# Editing an antibody against a nucleotidyltransferase domain

The target is a nucleotidyltransferase domain-containing protein from Actinomycetota, and the sequence shown may be a single domain of it.

Target sequence: MSAPPTPAEVVARRLTERAQLLEEAKAFALGLDPGLEVRWVCVFGSVARGDFNAYSDIDVLVVAEGFPQRYQDRLEALGWPTPGRVEPVAWTSMEYRSRLQRQDAIALEALESGVCLVGEPPAGAS

The binder is an antibody Fv, made of heavy chain (HC) and light chain (LC) variable domains.

Starting sequence: VH: QVQLQQSGPELVRPGVSVKISCKGSGYTFTDYFMHWVKQSHAESLEWIGVISPKRGLINYNQKFKDKATMTVDISSSTAYLELARLTSEDSAIYYCAREDDEGRAFDYWGQGTLVTVSS VL: DIVMTQTPKFLLVSAGDKVTITCKASQSDVKYLTWYQQKPGQSPKLLIYYISNRYAGVPDRFTGSGYGTDFTFTISTVQAEDLAVYFCQQSNATPRTFGGGTKVEIK

Folding the sequences together gives this model.
Amino acid sequence: MSAPPTPAEVVARRLTERAQLLEEAKAFALGLDPGLEVRWVCVFGSVARGDFNAYSDIDVLVVAEGFPQRYQDRLEALGWPTPGRVEPVAWTSMEYRSRLQRQDAIALEALESGVCLVGEPPAGAS
Amino acid sequence: QVQLQQSGPELVRPGVSVKISCKGSGYTFTDYFMHWVKQSHAESLEWIGVISPKRGLINYNQKFKDKATMTVDISSSTAYLELARLTSEDSAIYYCAREDDEGRAFDYWGQGTLVTVSS
Amino acid sequence: DIVMTQTPKFLLVSAGDKVTITCKASQSDVKYLTWYQQKPGQSPKLLIYYISNRYAGVPDRFTGSGYGTDFTFTISTVQAEDLAVYFCQQSNATPRTFGGGTKVEIK
């Protein structure tokens, strides 16, 4: 027989759960093939915001220069379907900049409130 | 022109298995993920899972992982869905559907395969 | 699972009417939101992807919009050929999930 958790216990559990999800995403990011020439890896979505639930995936934007042309091949190069809950989005730097210019919702959220794991957002092109 | 041609209707008894085929033509079969979708009635669509034809990698809806087995035969550009130990709750139309390159949407669907499980 | 709650379940309209269908997601992560049309006896057809992009060949009367958890599909002036069941789908999370469908009939 268990009592319901206190508000403090709920907050502590949520922070622990978020940290574990971020560590899973970090392990994914650090395990990426160096041949991809990764420039930026960023968690976005509910895990980054903190409003995830028990079934939420970990949304991860990967910006890299060495991705294959075909989008499905990029996902497979990242190890999709990955073990665990990581759901990657795979863009080149040029694609990221183009999407940011047209105010793509993922690009904006990642830039403005994402949790950076590796690297930094690509600078504007010359 | 892209086409997904599915095998014909199945009328089976409970407890047996059925294997549905989906032949892709008009495109490079290994370039696109293939999905399976169950339609139990006009307003009930459920995603079964996705298979990468190039490498045979699979992601199942957990609800279906003990019911469904997805495979591909690259040489014939054909995807398969096998349904095990059928019950009346497995009676449905089953669709294959191709995932597009960008929007994670299903841009082409097979015509559907009706599976009827009768006692 | 992300639950997609689609309303209304049924619409009976006249040709020329505006049709509005709503999908609500149980989580705010949905950005890959898709609308399909399924005419009687046919497979679903892709109409709208990524919330608001019309698929090639889809007439201008079909539009999609939305933000956060609330997504809207509109037929600006419904035609007899638009008689179908309409479904939303999210593809942000596994499993991919569909709304319960909206049957549109023309009187």

The site spans helices, strands and loops. The HC faces the target's Arg70, Gln72, Glu76, Trp80 and Pro81, while the LC faces its Arg49, Asp104, Ile106 and Glu109, near an acidic group formed by Asp57, Asp59 and Glu87.

Binder residues always carry an HC or LC label and are numbered sequentially along each chain; unlabelled residues belong to the target. Every structure and every change in binding described here is computed, not measured.

## Design 1: LC Y50F

LC Tyr50, in CDR-L2, rests against Asp104 and hydrogen-bonds to it. What happens when phenylalanine keeps the ring but drops the hydroxyl?

Prediction: Computed binding goes down sharply, and no reliable model of the complex emerges. The hydroxyl's bond to Asp104 is probably important.

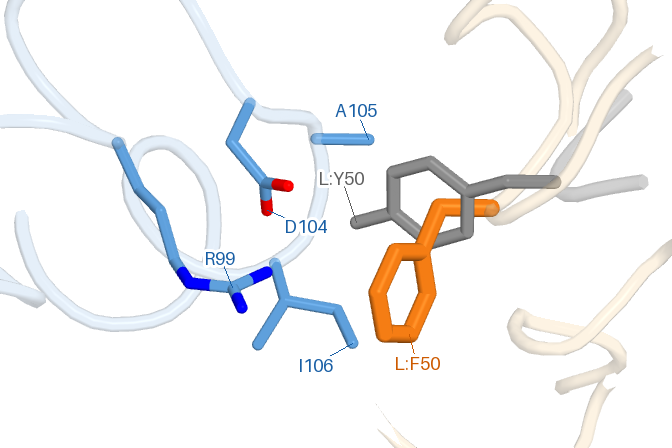
LC Y50F beside Asp104 and Ile106, with the old side chain in gray, the new one in orange and target residues in blue. Only one of the repeated predictions is pictured each time, with dashes for its possible hydrogen bonds; the discussion ignores those that don't recur across predictions.

## Design 2: LC N92D

LC Asn92, in CDR-L3, only grazes Asp57, Asp59 and Glu87. How does the similarly shaped aspartate fare?

Prediction: Computed binding goes far down, leaving the antibody's placement uncertain. Repulsion from the acidic neighbours may contribute in this parent sequence, but such faint contacts cannot establish a rule.

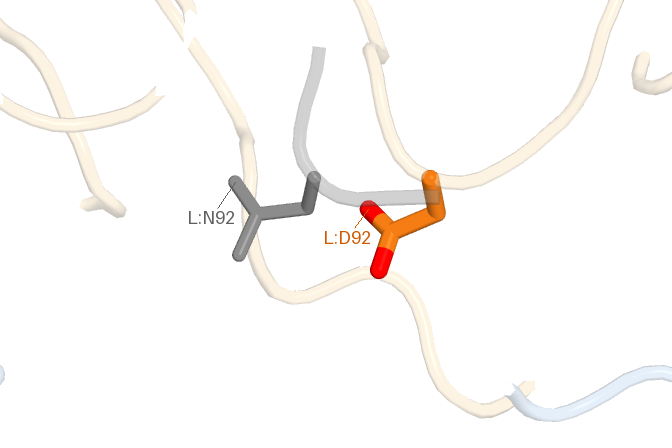
LC N92D, with no target residue near enough to draw.

## Design 3: HC Y32H/R55K

HC Tyr32 brushes Arg70, while HC Arg55 lies against Glu76 and forms a salt bridge with it. What follows when they become histidine and lysine?

Prediction: Computed binding goes down. The model is too uncertain to show new contacts, and either the smaller ring or the altered positive group could be responsible.

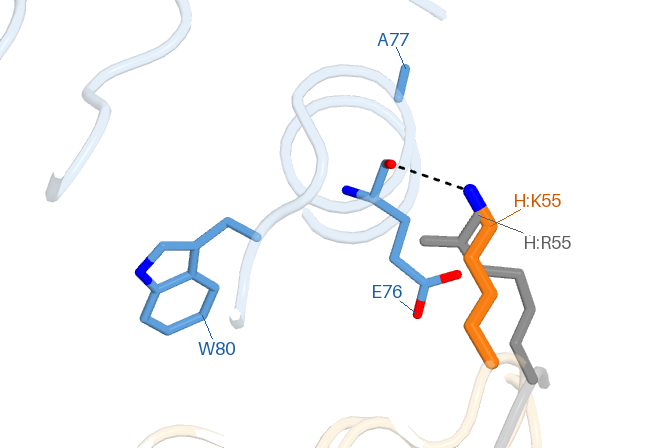
HC R55K with Glu76, Ala77 and Trp80.

## Design 4: HC R104S

HC Arg104, in CDR-H3, hydrogen-bonds to the backbone of Pro88. What does a short, neutral serine do here?

Prediction: Computed binding goes down steeply, with no dependable bound structure. Serine is probably too short to reach Pro88, and it also removes a positive charge from an acidic binder loop.

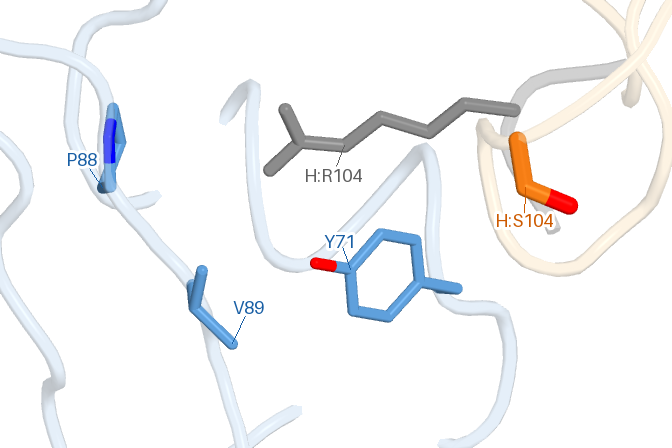
HC R104S laid onto the parent sequence's pose, with Tyr71, Pro88 and Val89.

## Design 5: HC L57F

HC Leu57, in CDR-H2, sits against Pro81. How does binding respond to a larger, aromatic side chain?

Prediction: Computed binding goes down by a wide margin. The new contacts cannot be trusted, but a rigid ring may fit poorly where branched leucine sits.

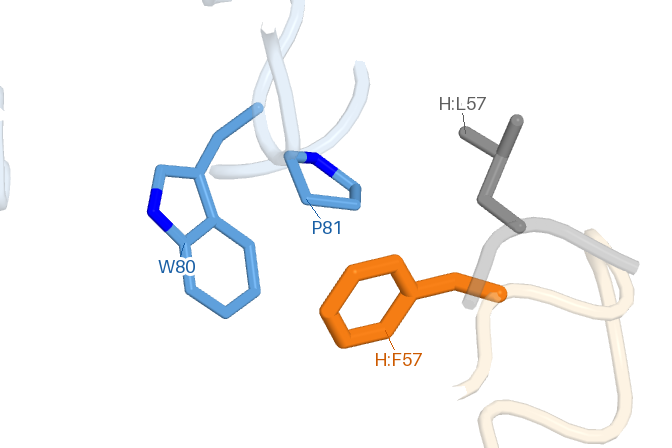
HC L57F next to Trp80 and Pro81.

## Design 6: HC S52H

HC Ser52, also in CDR-H2, hydrogen-bonds to Glu76. What is the effect of histidine, another possible hydrogen-bond donor?

Prediction: Computed binding goes down heavily, and the complex is poorly defined. The likely reason is that a small hydroxyl fits beside Glu76 where an imidazole ring would be crowded.

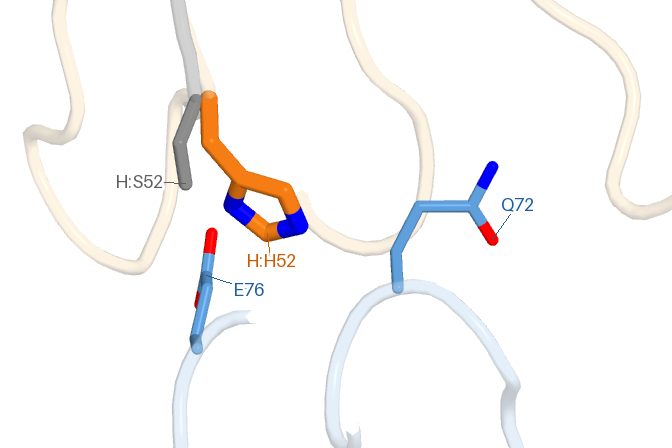
HC S52H laid onto the parent sequence's pose, with Gln72 and Glu76.

## Design 7: HC D100E

HC Asp100, in CDR-H3, hydrogen-bonds to Gln72 through its own backbone. What comes of lengthening the side chain while keeping its charge?

Prediction: Computed binding goes up, and this design becomes the parent sequence. HC Glu100 keeps the same backbone bond, so its own contacts do not explain the gain.

Elsewhere, HC Phe33 gains a backbone hydrogen bond to Gln72 and contact with Leu75, while HC Asp31 comes near the like-charged Asp73. HC Val50 loses contact with Trp80, and LC Asp29 with Gly45 and the Ser46 backbone. The interface may be settling a little differently.

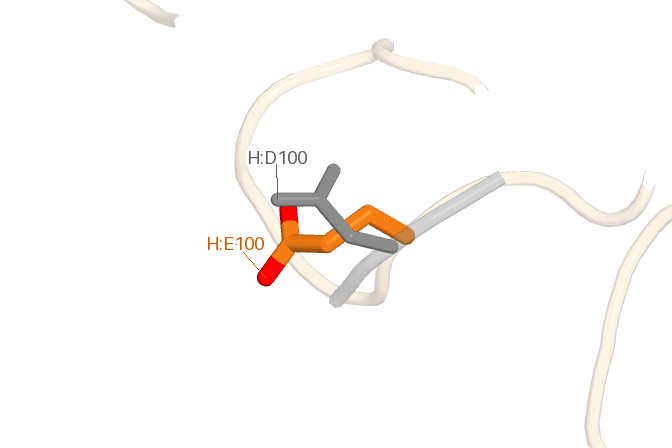
HC D100E, with no target residue within drawing distance.

## Design 8: HC F33R / LC A93D

HC Phe33, in CDR-H1, nestles among Gln72, Leu75, Glu76, Trp80 and Pro81, with a backbone bond to Gln72. LC Ala93 lightly touches Asp57 and Glu87. What if both binder residues become charged?

Prediction: Computed binding goes down sharply, without a credible bound arrangement. Arginine may sacrifice aromatic packing and aspartate may repel its acidic neighbours, but the effects cannot be separated.

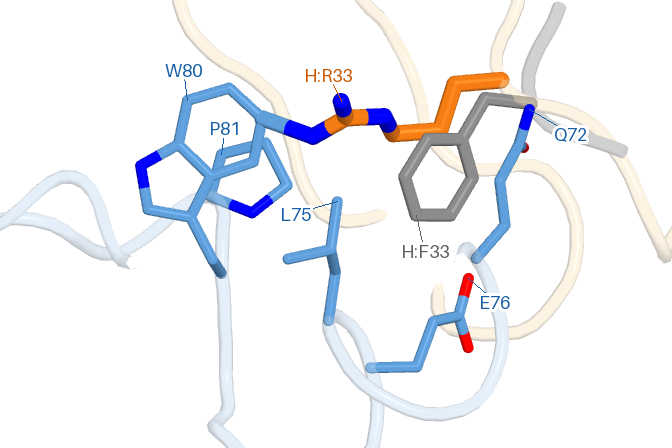
HC F33R among Gln72, Leu75, Glu76, Trp80 and Pro81.

## Design 9: LC K31Y

LC Lys31, in CDR-L1, contacts Ala105 and Ile106 and forms a salt bridge with Glu109, while lying near the positive Arg49. How does tyrosine compare?

Prediction: Computed binding goes up markedly, and the edit joins HC D100E in the parent sequence. LC Tyr31 packs against Phe44, Ile106 and Glu109 and hydrogen-bonds to both Arg49 and Glu109. A neutral ring with a hydroxyl probably suits this patch because it covers nonpolar surface and engages either charge without repulsion.

Nearby, LC Asp29 gains packing and hydrogen bonds with Ser46 but stops packing against Arg49. HC Asp31 is no longer close to Asp73, and HC Arg104 loses a salt bridge with Glu87.

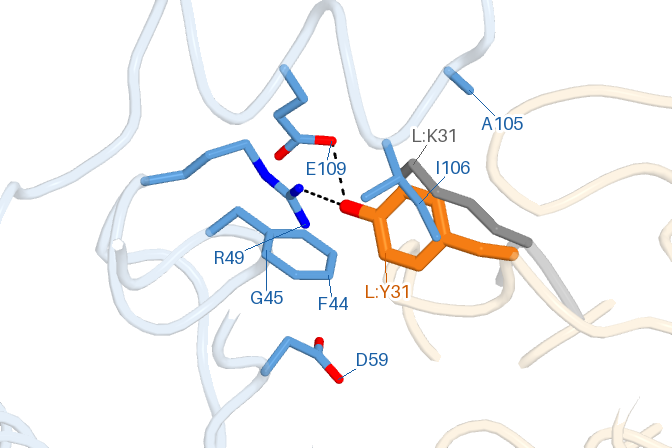
LC K31Y with surrounding target residues, including Phe44, Arg49, Ile106 and Glu109.

## Design 10: HC N59Q/D101H

HC Asn59 touches Thr82 and hydrogen-bonds to its backbone. HC Asp101 forms a salt bridge with Arg70 and leans on Tyr71. What do glutamine and histidine change?

Prediction: Computed binding goes down. HC Gln59 only skims Trp80, Pro81 and Glu87, and HC His101 keeps the Tyr71 contact without the salt bridge. HC Phe33 loses its backbone bond to Gln72, while LC Gln27 gains contact with Asn53. The lost polar interactions plausibly account for the decline, though neither edit is tested alone.

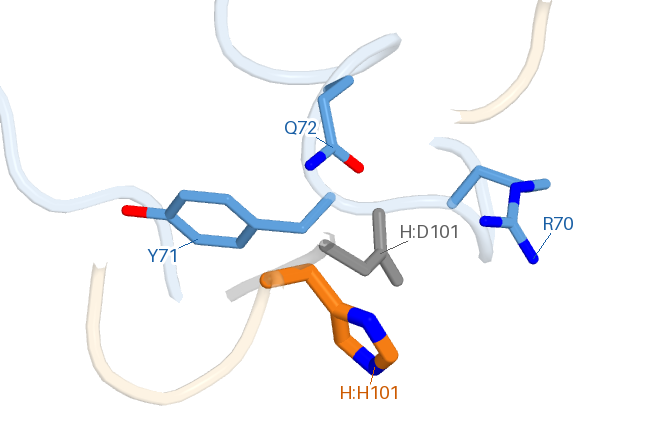
HC D101H beside Arg70, Tyr71 and Gln72.

## Design 11: HC R55K / LC N92D

HC Arg55 now rests on Glu76 and hydrogen-bonds to its backbone, and LC Asn92 still grazes Asp57, Asp59 and Glu87. How do these edits behave together in the current parent sequence?

Prediction: Computed binding is about unchanged, and neither edit is kept. HC Lys55 stays against Glu76 without the hydrogen bond, and LC Asp92 remains at the fringe of the acidic group.

The contrast with Design 2 suggests that the cost of LC N92D depends on the rest of the sequence. Its local contacts do not reveal why.

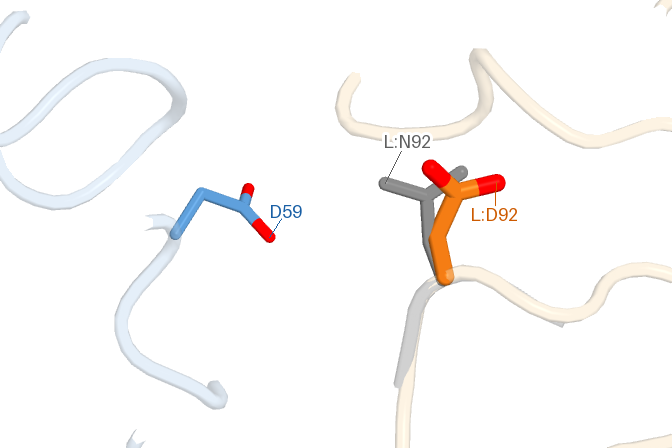
LC N92D near Asp59.

## Design 12: HC N59Q/E99S

HC Asn59 contacts Thr82 and bonds to its backbone, while HC Glu99, in CDR-H3, just reaches Gln72. What results from glutamine and serine in their places?

Prediction: Computed binding goes far down, and the new contacts cannot be assigned reliably. Both designs containing HC N59Q decline, which casts suspicion on it, but HC Glu99 might also help shape its loop.

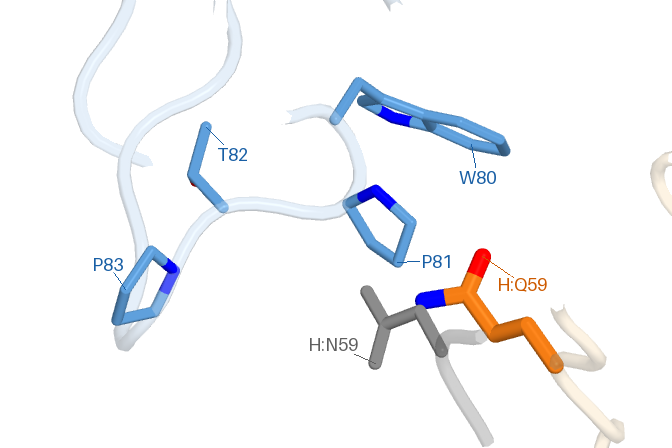
HC N59Q alongside Trp80, Pro81, Thr82 and Pro83.

## Design 13: HC F33W / LC A93S

HC Phe33 contacts Gln72, Leu75, Glu76, Trp80 and Pro81, and LC Ala93 sits at the edge of Asp57 and Glu87. What happens with tryptophan and serine?

Prediction: Computed binding goes up, and both edits enter the parent sequence. HC Trp33 keeps the backbone bond to Gln72, packs against Gln72, Leu75 and Trp80, and adds a hydrogen bond to Glu76. LC Ser93 hydrogen-bonds to Asp57. Each edit offers a neutral donor to a carboxylate, so either or both may help.

Elsewhere, HC Asn59 gains packing with Pro81 and HC Asp101 with Arg70, and LC Ser28 forms a hydrogen bond to Asp51.

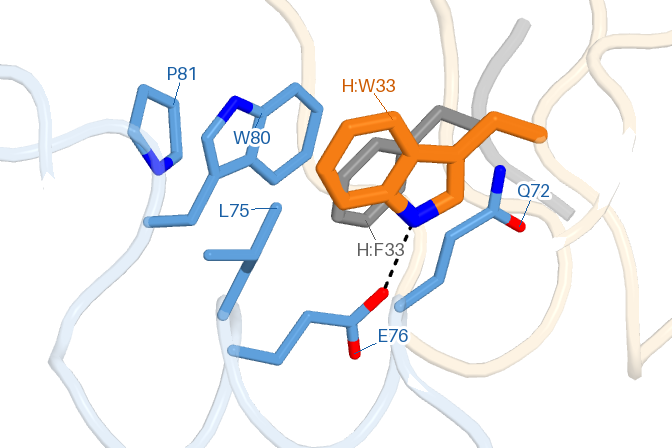
HC F33W among Gln72, Leu75, Glu76, Trp80 and Pro81.

## Design 14: HC E100M

HC Glu100 meets Gln72 through a backbone hydrogen bond. How does uncharged methionine fare?

Prediction: Computed binding holds roughly steady, so the parent sequence keeps glutamate. HC Met100 makes the same backbone bond, suggesting that this position does not need a negative charge.

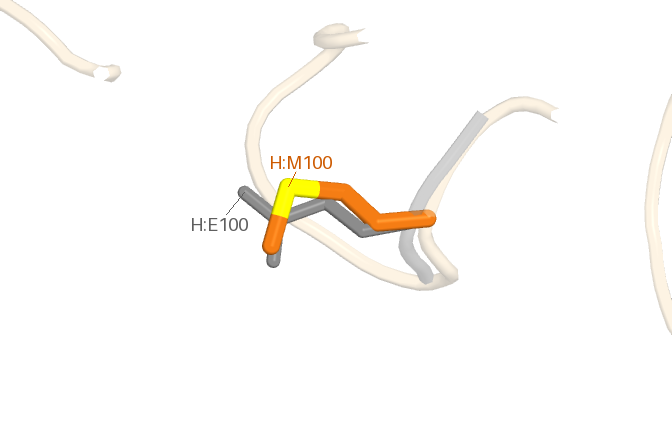
HC E100M, with no target residue close enough to show.

## The resulting design: HC F33W/D100E / LC K31Y/A93S

Design 13 is the best overall, with computed binding far above that of the starting antibody and a confidently modelled interface.

Final sequence: VH: QVQLQQSGPELVRPGVSVKISCKGSGYTFTDYWMHWVKQSHAESLEWIGVISPKRGLINYNQKFKDKATMTVDISSSTAYLELARLTSEDSAIYYCAREEDEGRAFDYWGQGTLVTVSS VL: DIVMTQTPKFLLVSAGDKVTITCKASQSDVYYLTWYQQKPGQSPKLLIYYISNRYAGVPDRFTGSGYGTDFTFTISTVQAEDLAVYFCQQSNSTPRTFGGGTKVEIK

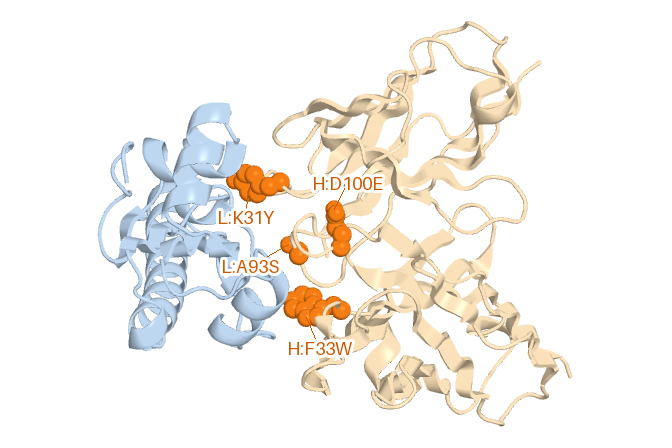
The whole final complex, with the target in pale blue, the binder in pale orange and the side chains that differ from the start as orange spheres.

## What this target wants from a binder

The predictions favor aromatic side chains that can also hydrogen-bond where the target mixes nonpolar surface with charge. The clearest cases are LC Tyr31, among Phe44, Arg49, Ile106 and Glu109, and LC Tyr50 at Asp104. HC Trp33, against Leu75, Glu76 and Trp80, is favored together with a small donor, LC Ser93, facing Asp57.

Around these, the models favor keeping small HC Ser52 at Glu76, aliphatic HC Leu57 near Trp80 and long HC Arg104 at the Pro88 backbone. Paired edits give less certain support for HC Asn59, HC Glu99 and the salt bridge from HC Asp101 to Arg70. HC position 100 makes its contact through the backbone; glutamate is predicted to do better there than aspartate, and methionine about as well as glutamate.

The predictions argue against added bulk at HC positions 52 and 57, shortening HC Arg104, removing the LC Tyr50 hydroxyl, and combining HC F33R with LC A93D. Aspartate at LC position 92 is a risk, costly to computed binding in one sequence and tolerated in another.